Side-chain changes in a nanobody against a cystatin domain-containing protein

This site on a cystatin domain-containing protein poses a problem of mixed chemistry: a binder must cover hydrophobic side chains on strands and loops while accommodating the polar and charged groups among them. All structures and binding effects described here are computed, and confirming them would take experiments.

Target sequence: MSLFVGGWSKFRAVEEEDLKVFNEAVGMLKGVDYKPLIVSTQVVAGTNFKFICNATSVTNPPHNYLAEIIVFKPLPCDEHNATITSINIIK

Starting nanobody: QLQLVESGGGLVQAGGSLRLSCTASGSPLLQGWFRQGPGKEREFVASITSTGGRIYYVDSVKGRFTISRDNAKNTLYLQMNSLKSEDTAVYYCAALQLKDPPLQLHWGKGTRVTVSS

Predicted structure:
Amino acid sequence: MSLFVGGWSKFRAVEEEDLKVFNEAVGMLKGVDYKPLIVSTQVVAGTNFKFICNATSVTNPPHNYLAEIIVFKPLPCDEHNATITSINIIK
Amino acid sequence: QLQLVESGGGLVQAGGSLRLSCTASGSPLLQGWFRQGPGKEREFVASITSTGGRIYYVDSVKGRFTISRDNAKNTLYLQMNSLKSEDTAVYYCAALQLKDPPLQLHWGKGTRVTVSS
């Protein structure tokens, strides 16, 4: 690790403030309905959020699986929206 | 090392009930049930967190299945009521392993549920 990066926190249940960040980054996605279940955070210049989600594809028939979504929320002073860093299916 | 052992599968008439059990050797934060029907891929059914009480069900089982935990026995349950033929599957207990990226599920061996009409 070449920068000041905190460790990932213990996973905990998603709370309302986490959902705000999640919806900001993930709410515009199409094709899969993600329901965040638990979250871990990491302090950077801002905050990384690692969400573990139930995922339901918008297909017929739908597919249900678990996914990891990493979201970066910049510091409030940066005035930028949270963004998705990665999406991975948990196998 | 996390160990998951399922039991409780069997043959049941449509409209009947079964309770599946999964005994764990650890205390995983997120556990759930998946199932694999004939000719289908394994799919998510329900999950529960150990501490936050968040419970999720896929729409097809909502209102019929109940996931729960008995902390004293370190056992995960799936109470399946009003069973339908489409619920026929091998049911797998699963737990999220938090040790290594990428995150992976740890799986039980599965228990077979057959719903006859």

Numbering is sequential along each chain and follows no antibody scheme. Every change is made in the binder, mostly in its complementarity-determining regions (CDRs). Each design is built on and compared with the incumbent, the best design so far.

1. The change p.Leu96Phe alters a CDR3 leucine that rests against target Ile52 and Ile90. The design ranks far lower and is discarded. The model cannot place it reliably on the target, so new contacts are unknown; a rigid ring may be too bulky here.

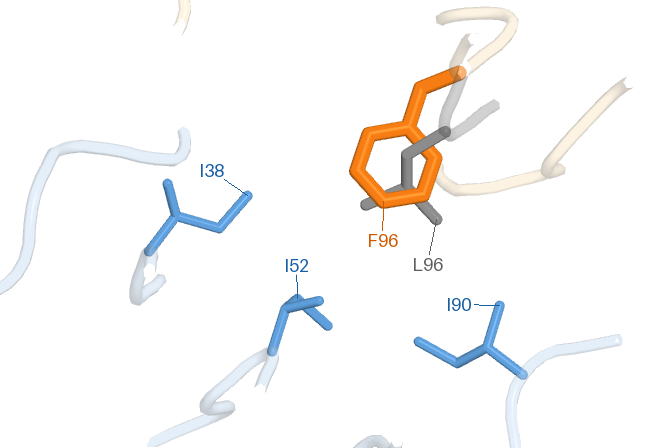
The p.Leu96Phe variant is laid onto the earlier pose, with the old side chain gray, the new one orange and target Ile38, Ile52 and Ile90 blue. Only one of the repeated predictions is pictured each time, with dashes for its possible hydrogen bonds; the text counts only contacts that most of the models share.

2. In CDR2, p.Thr51Asp replaces a threonine that has no stable contact with the target. The ranking is essentially unchanged, and the incumbent stays. Aspartate also finds no partner, which probably explains why its charge matters little.

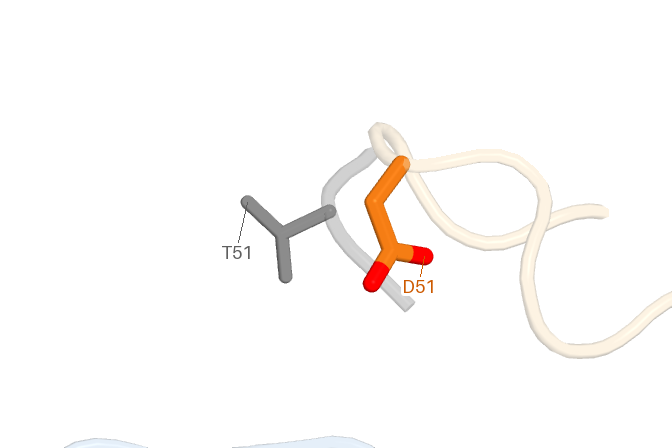
The p.Thr51Asp change is shown, with no target residue near enough to draw.

3. Binder Leu29, in CDR1, touches target Phe11 and Ile38 before p.Leu29Met. This design ranks about level with the incumbent and is not kept. Methionine retains target Phe11 and trades Ile38 for Arg12, apparently an even exchange.

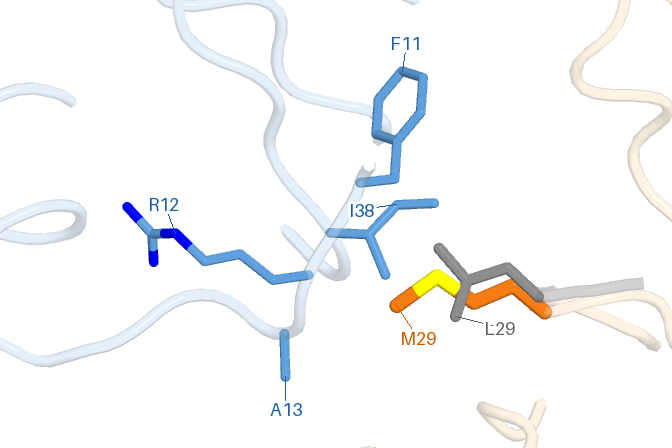
The p.Leu29Met change appears beside target Phe11, Arg12, Ala13 and Ile38.

4. The change p.Leu103Ile moves the branch point of a CDR3 side chain lying against target Ile52. It is computed to be neutral, so leucine stays. Isoleucine reaches target Phe11 as well as Ile52, but the extra contact brings no evident benefit.

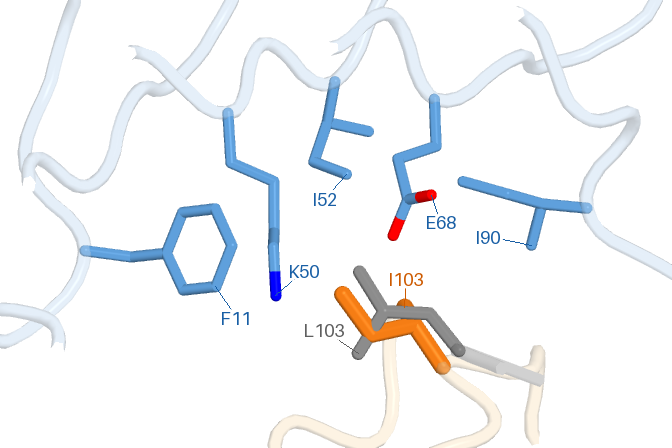
Target Phe11, Lys50, Ile52, Glu68 and Ile90 are drawn around p.Leu103Ile.

5. This design combines p.Thr49Leu and p.Thr51Asp in CDR2 with p.Asp100Gly in CDR3. Binder Thr49 only grazes target Ile38, and the other two residues have no lasting contacts. The combination ranks far higher and becomes the incumbent. Binder Leu49 now packs against target Ile38, while Asp51 and Gly100 remain unengaged. Better hydrophobic burial is a plausible reason, especially as p.Thr51Asp alone is neutral, but glycine also removes a charge and may free the loop. No single change can be credited.

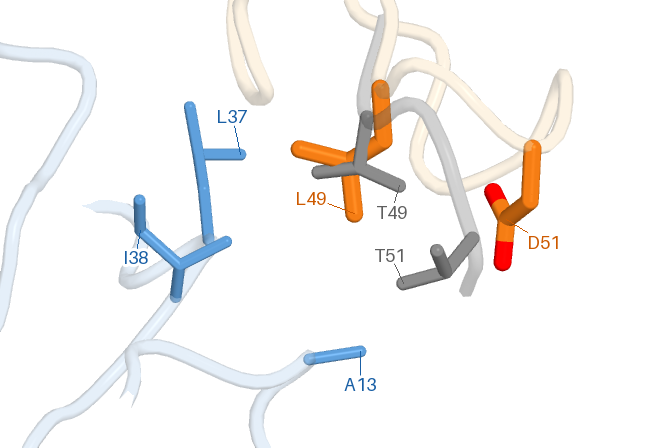
The changes p.Thr49Leu and p.Thr51Asp are shown with target Ala13, Leu37 and Ile38.

6. On the new incumbent, p.Leu96Phe replaces a leucine that still contacts target Ile52 and Ile90. By the model, the result is far less likely to bind, and leucine is retained. The ring keeps both contacts and adds target Ile38, but the pose shifts. Although some contacts form elsewhere, binder Leu49 leaves target Ile38, and binder Phe44 loses target Asn54 and its backbone hydrogen bond with target Asn64. Making room for the ring seems to disturb the wider interface.

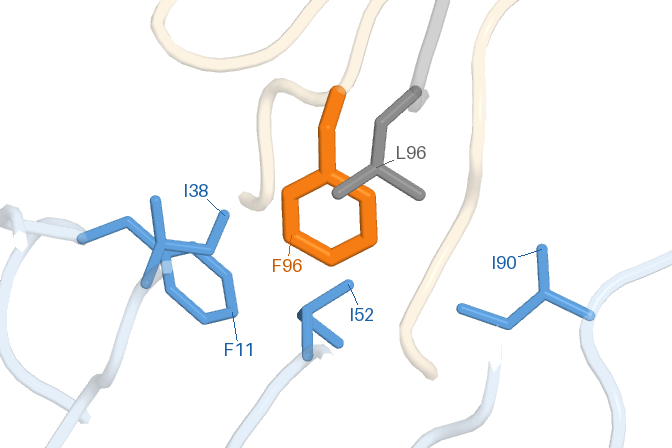
The p.Leu96Phe change is seen among target Phe11, Ile38, Ile52 and Ile90.

7. The change p.Arg54Ser shortens a CDR2 residue that touches target Ala13 and hydrogen-bonds to the backbone of target Val14. It is computed to be favorable and is carried forward. Serine keeps the Ala13 contact and bonds instead to the backbone of target Leu37. Binder Tyr56 gains packing against target Leu37 and a hydrogen bond to target Asn54, and binder Leu49 reaches target Arg12, although binder Leu96 and Leu103 lose target Ile52. A small polar residue may let this segment settle closer.

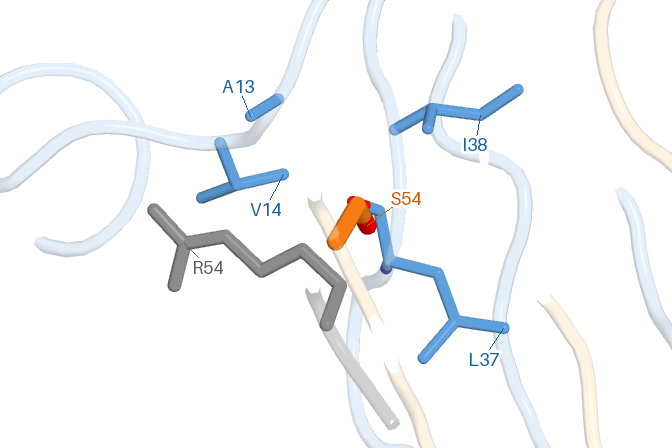
Target Ala13, Val14, Leu37 and Ile38 accompany p.Arg54Ser.

8. With p.Ser54Met, a longer, nonpolar side chain replaces the serine that contacts target Ala13 and the Leu37 backbone. The design ranks lower, so serine stays. Methionine leans on target Leu37 without the hydrogen bond, and binder Tyr56 and Leu49 lose the contacts gained in design 7. Despite some new packing elsewhere, this suggests that small size, the hydroxyl or both matter here.

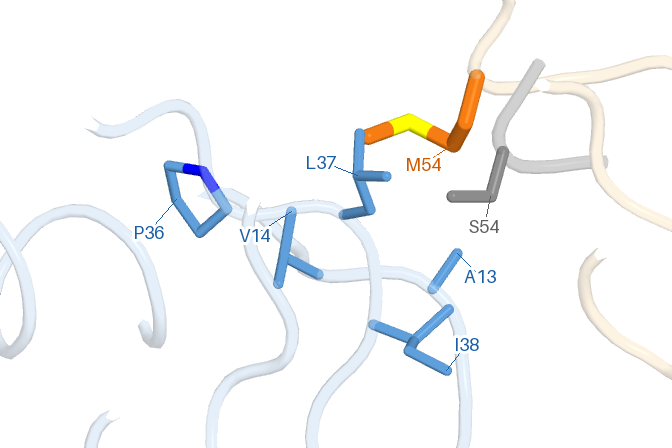
The p.Ser54Met change is shown near target Ala13, Val14, Pro36, Leu37 and Ile38.

9. The changes p.Leu30Gln, p.Leu96Phe and p.Leu105Phe are made together. Binder Leu30 in CDR1 touches target Ile38, and binder Leu96 touches target Ile90. Binder Leu105, late in CDR3, covers target Leu66, Ile90 and Lys91 and shares a backbone hydrogen bond with Lys91. The design ranks far lower and is dropped. No dependable binding geometry emerges. The phenylalanine at 96 might suffice to explain this, given its earlier results, but the other changes are not tested separately.

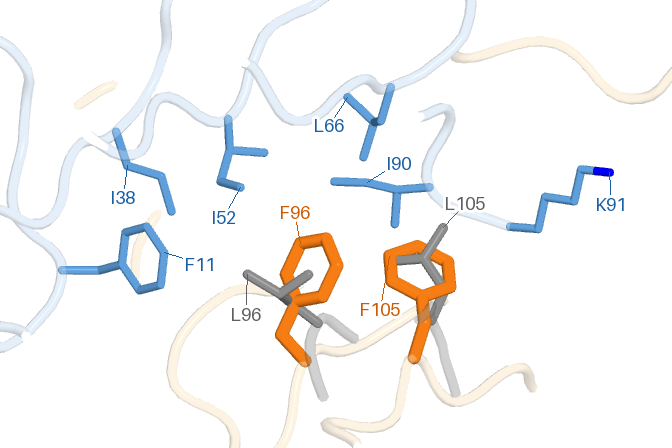
The changes p.Leu105Phe and p.Leu96Phe are laid onto the earlier pose beside target Phe11, Ile38, Ile52, Leu66, Ile90 and Lys91.

10. In the strand following the CDR2 loop, p.Tyr56Arg replaces a tyrosine that lies against target Lys35, Leu37 and Asn54 and hydrogen-bonds to the last. The change is computed to be strongly unfavorable and is not adopted. Arginine still touches target Leu37 and Asn54 but loses the hydrogen bond and the Lys35 contact. It probably substitutes poorly for the flat ring, and the lysine may repel it.

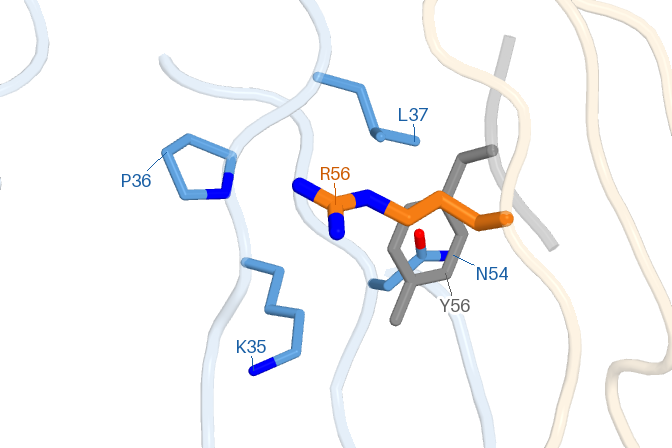
Target Lys35, Pro36, Leu37 and Asn54 are drawn with p.Tyr56Arg.

11. This design carries p.Leu29Tyr, p.Leu96Trp and p.Leu103His, at leucines touching target Phe11, Ile90 and Glu68, respectively. It ranks far below the incumbent, which stands. The nanobody adopts a different pose, with its Tyr29 on target Asn54, Trp96 on target Leu37, and His103 on target Glu15 and Leu19. Crowding at binder position 96 is a plausible but unisolated cause.

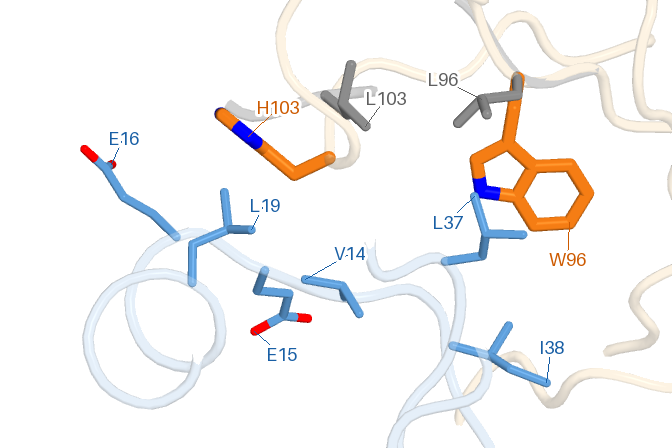
The changes p.Leu103His and p.Leu96Trp appear near target Glu15, Leu19 and Leu37, with the old binder laid onto the new pose.

12. The change p.Leu30Phe enlarges the CDR1 residue that sits against target Ile38. The model rates this design more likely to bind, and it becomes the incumbent. Phenylalanine keeps the same partner. Elsewhere, binder Leu29, Phe44 and Leu96 gain target Lys10, Leu37 and Phe11, respectively, while binder Leu103 loses its packing against target Glu68. The ring may fill this hydrophobic region better and help seat its neighbors.

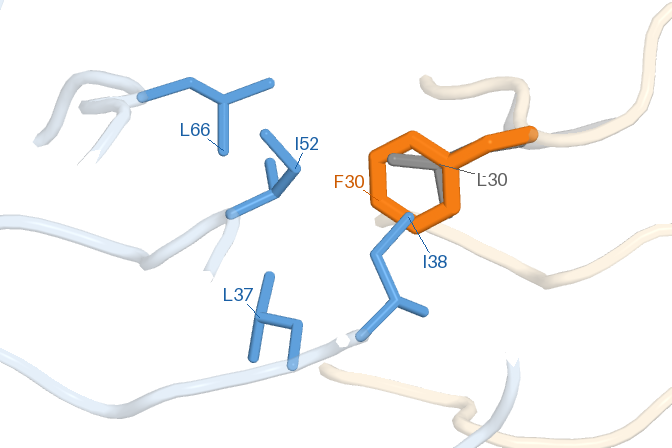
The p.Leu30Phe change is shown with target Leu37, Ile38, Ile52 and Leu66.

13. In this background, p.Tyr56Arg replaces a tyrosine that still contacts target Lys35, Leu37 and Asn54, hydrogen bond included. The design ranks far lower, and tyrosine stays. Arginine retains only target Leu37, and binder Phe44 loses both its packing and its backbone bond with target Asn64. New contacts elsewhere apparently cannot make up for the ring and its hydroxyl.

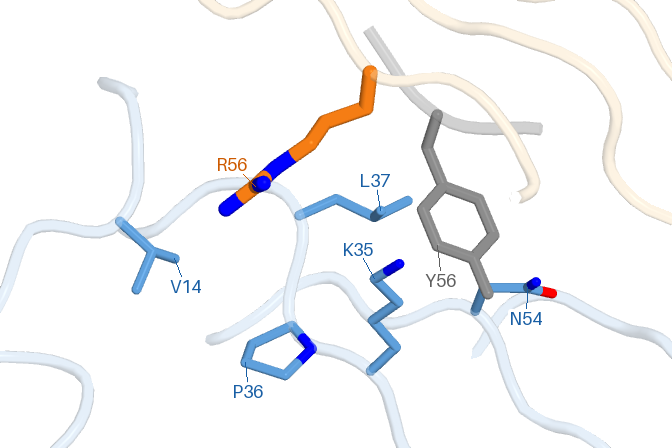
The p.Tyr56Arg change appears beside target Val14, Lys35, Pro36, Leu37 and Asn54.

14. The change p.Leu103Glu adds a charge where leucine touches target Phe11 and Lys50 and makes a backbone hydrogen bond to target Glu68. The ranking hardly moves, and the incumbent is retained. Glutamate keeps these contacts and forms a salt bridge with target Lys50, but it also lies near the negative Glu68. Attraction and repulsion may roughly cancel.

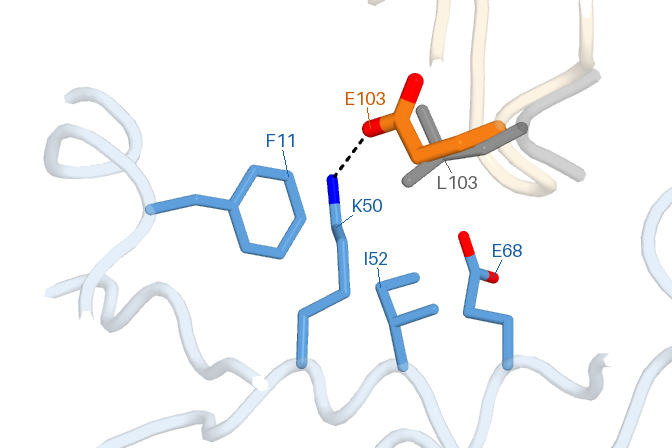
Target Phe11, Lys50, Ile52 and Glu68 are shown around p.Leu103Glu.

15. The changes p.Phe30Arg, p.Pro102Glu and p.Leu103Val come together. Beforehand, binder Phe30 touches target Ile38, binder Pro102 in CDR3 touches target Asn88, and binder Leu103 engages target Phe11, Lys50 and Glu68. The set is computed to be highly unfavorable and is discarded. Its placement is too uncertain to assign contacts. A charge facing target Ile38 could be costly, as could losing proline's rigidity, but the effects cannot be separated.

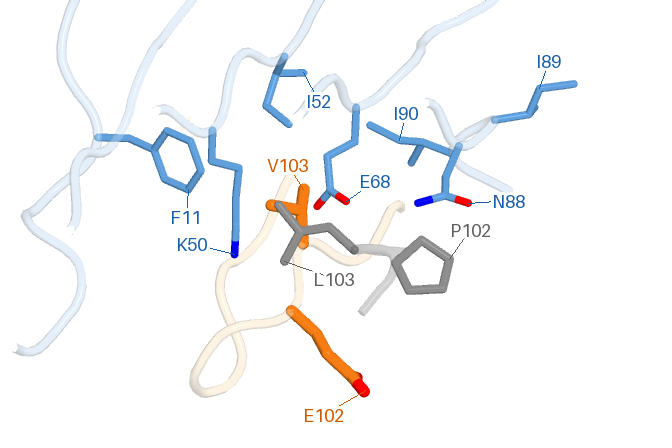
The changes p.Leu103Val and p.Pro102Glu are drawn with target residues including Phe11, Lys50, Glu68 and Asn88.

16. In CDR3, p.Pro101Leu replaces a proline that only brushes target Glu68. The design ranks about the same and is not carried forward. Leucine makes no persistent target contact, which probably explains the tolerance, although binder Leu96 regains target Ile52.

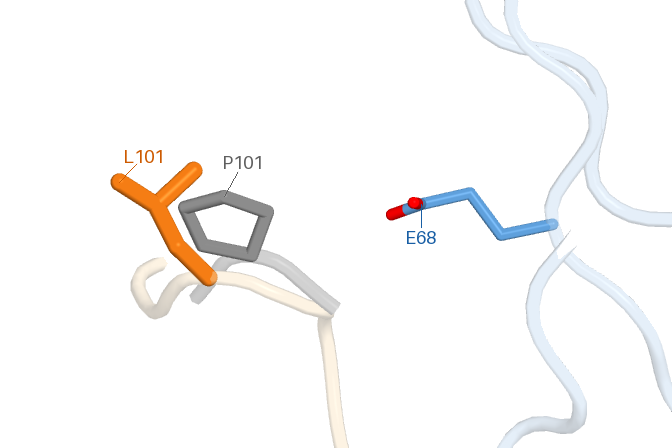
The p.Pro101Leu change is shown with target Glu68.

The best overall is design 12, which carries p.Leu30Phe, p.Thr49Leu, p.Thr51Asp, p.Arg54Ser and p.Asp100Gly. It ranks far higher than the starting nanobody, and its interface is predicted with confidence.

Final sequence: QLQLVESGGGLVQAGGSLRLSCTASGSPLFQGWFRQGPGKEREFVASILSDGGSIYYVDSVKGRFTISRDNAKNTLYLQMNSLKSEDTAVYYCAALQLKGPPLQLHWGKGTRVTVSS

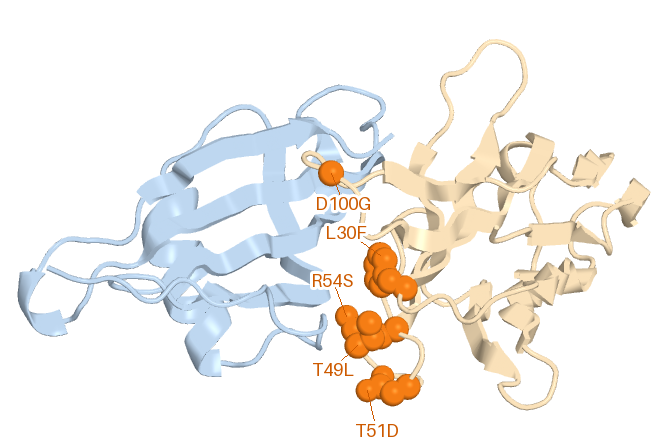
The final complex shows the target in pale blue and the binder in pale orange, with side chains that differ from the start as orange spheres.

Against this target, the predictions favor well-fitted hydrophobic packing supported by hydrogen bonds. Binder Phe30 and Leu49 cover target Ile38; the aromatic ring is preferred to leucine at 30, while the support for Leu49 comes only from a combined change. Binder leucines 29, 96, 98 and 103 gather around target Phe11. Binder Phe44 and Leu105 both cover target Leu66 and form backbone hydrogen bonds with target Asn64 and Lys91, respectively, though neither is varied alone. Near target Leu37, the model prefers a small hydrogen-bonding serine at binder position 54 and a tyrosine at 56 that can both pack and bond to target Asn54.

The predictions argue against aromatic bulk at binder position 96, long side chains such as arginine or methionine at 54, and arginine at 56. Binder positions 29, 51, 101 and 103 tolerate the single changes tried without benefiting from them, even when a change adds a contact or a salt bridge.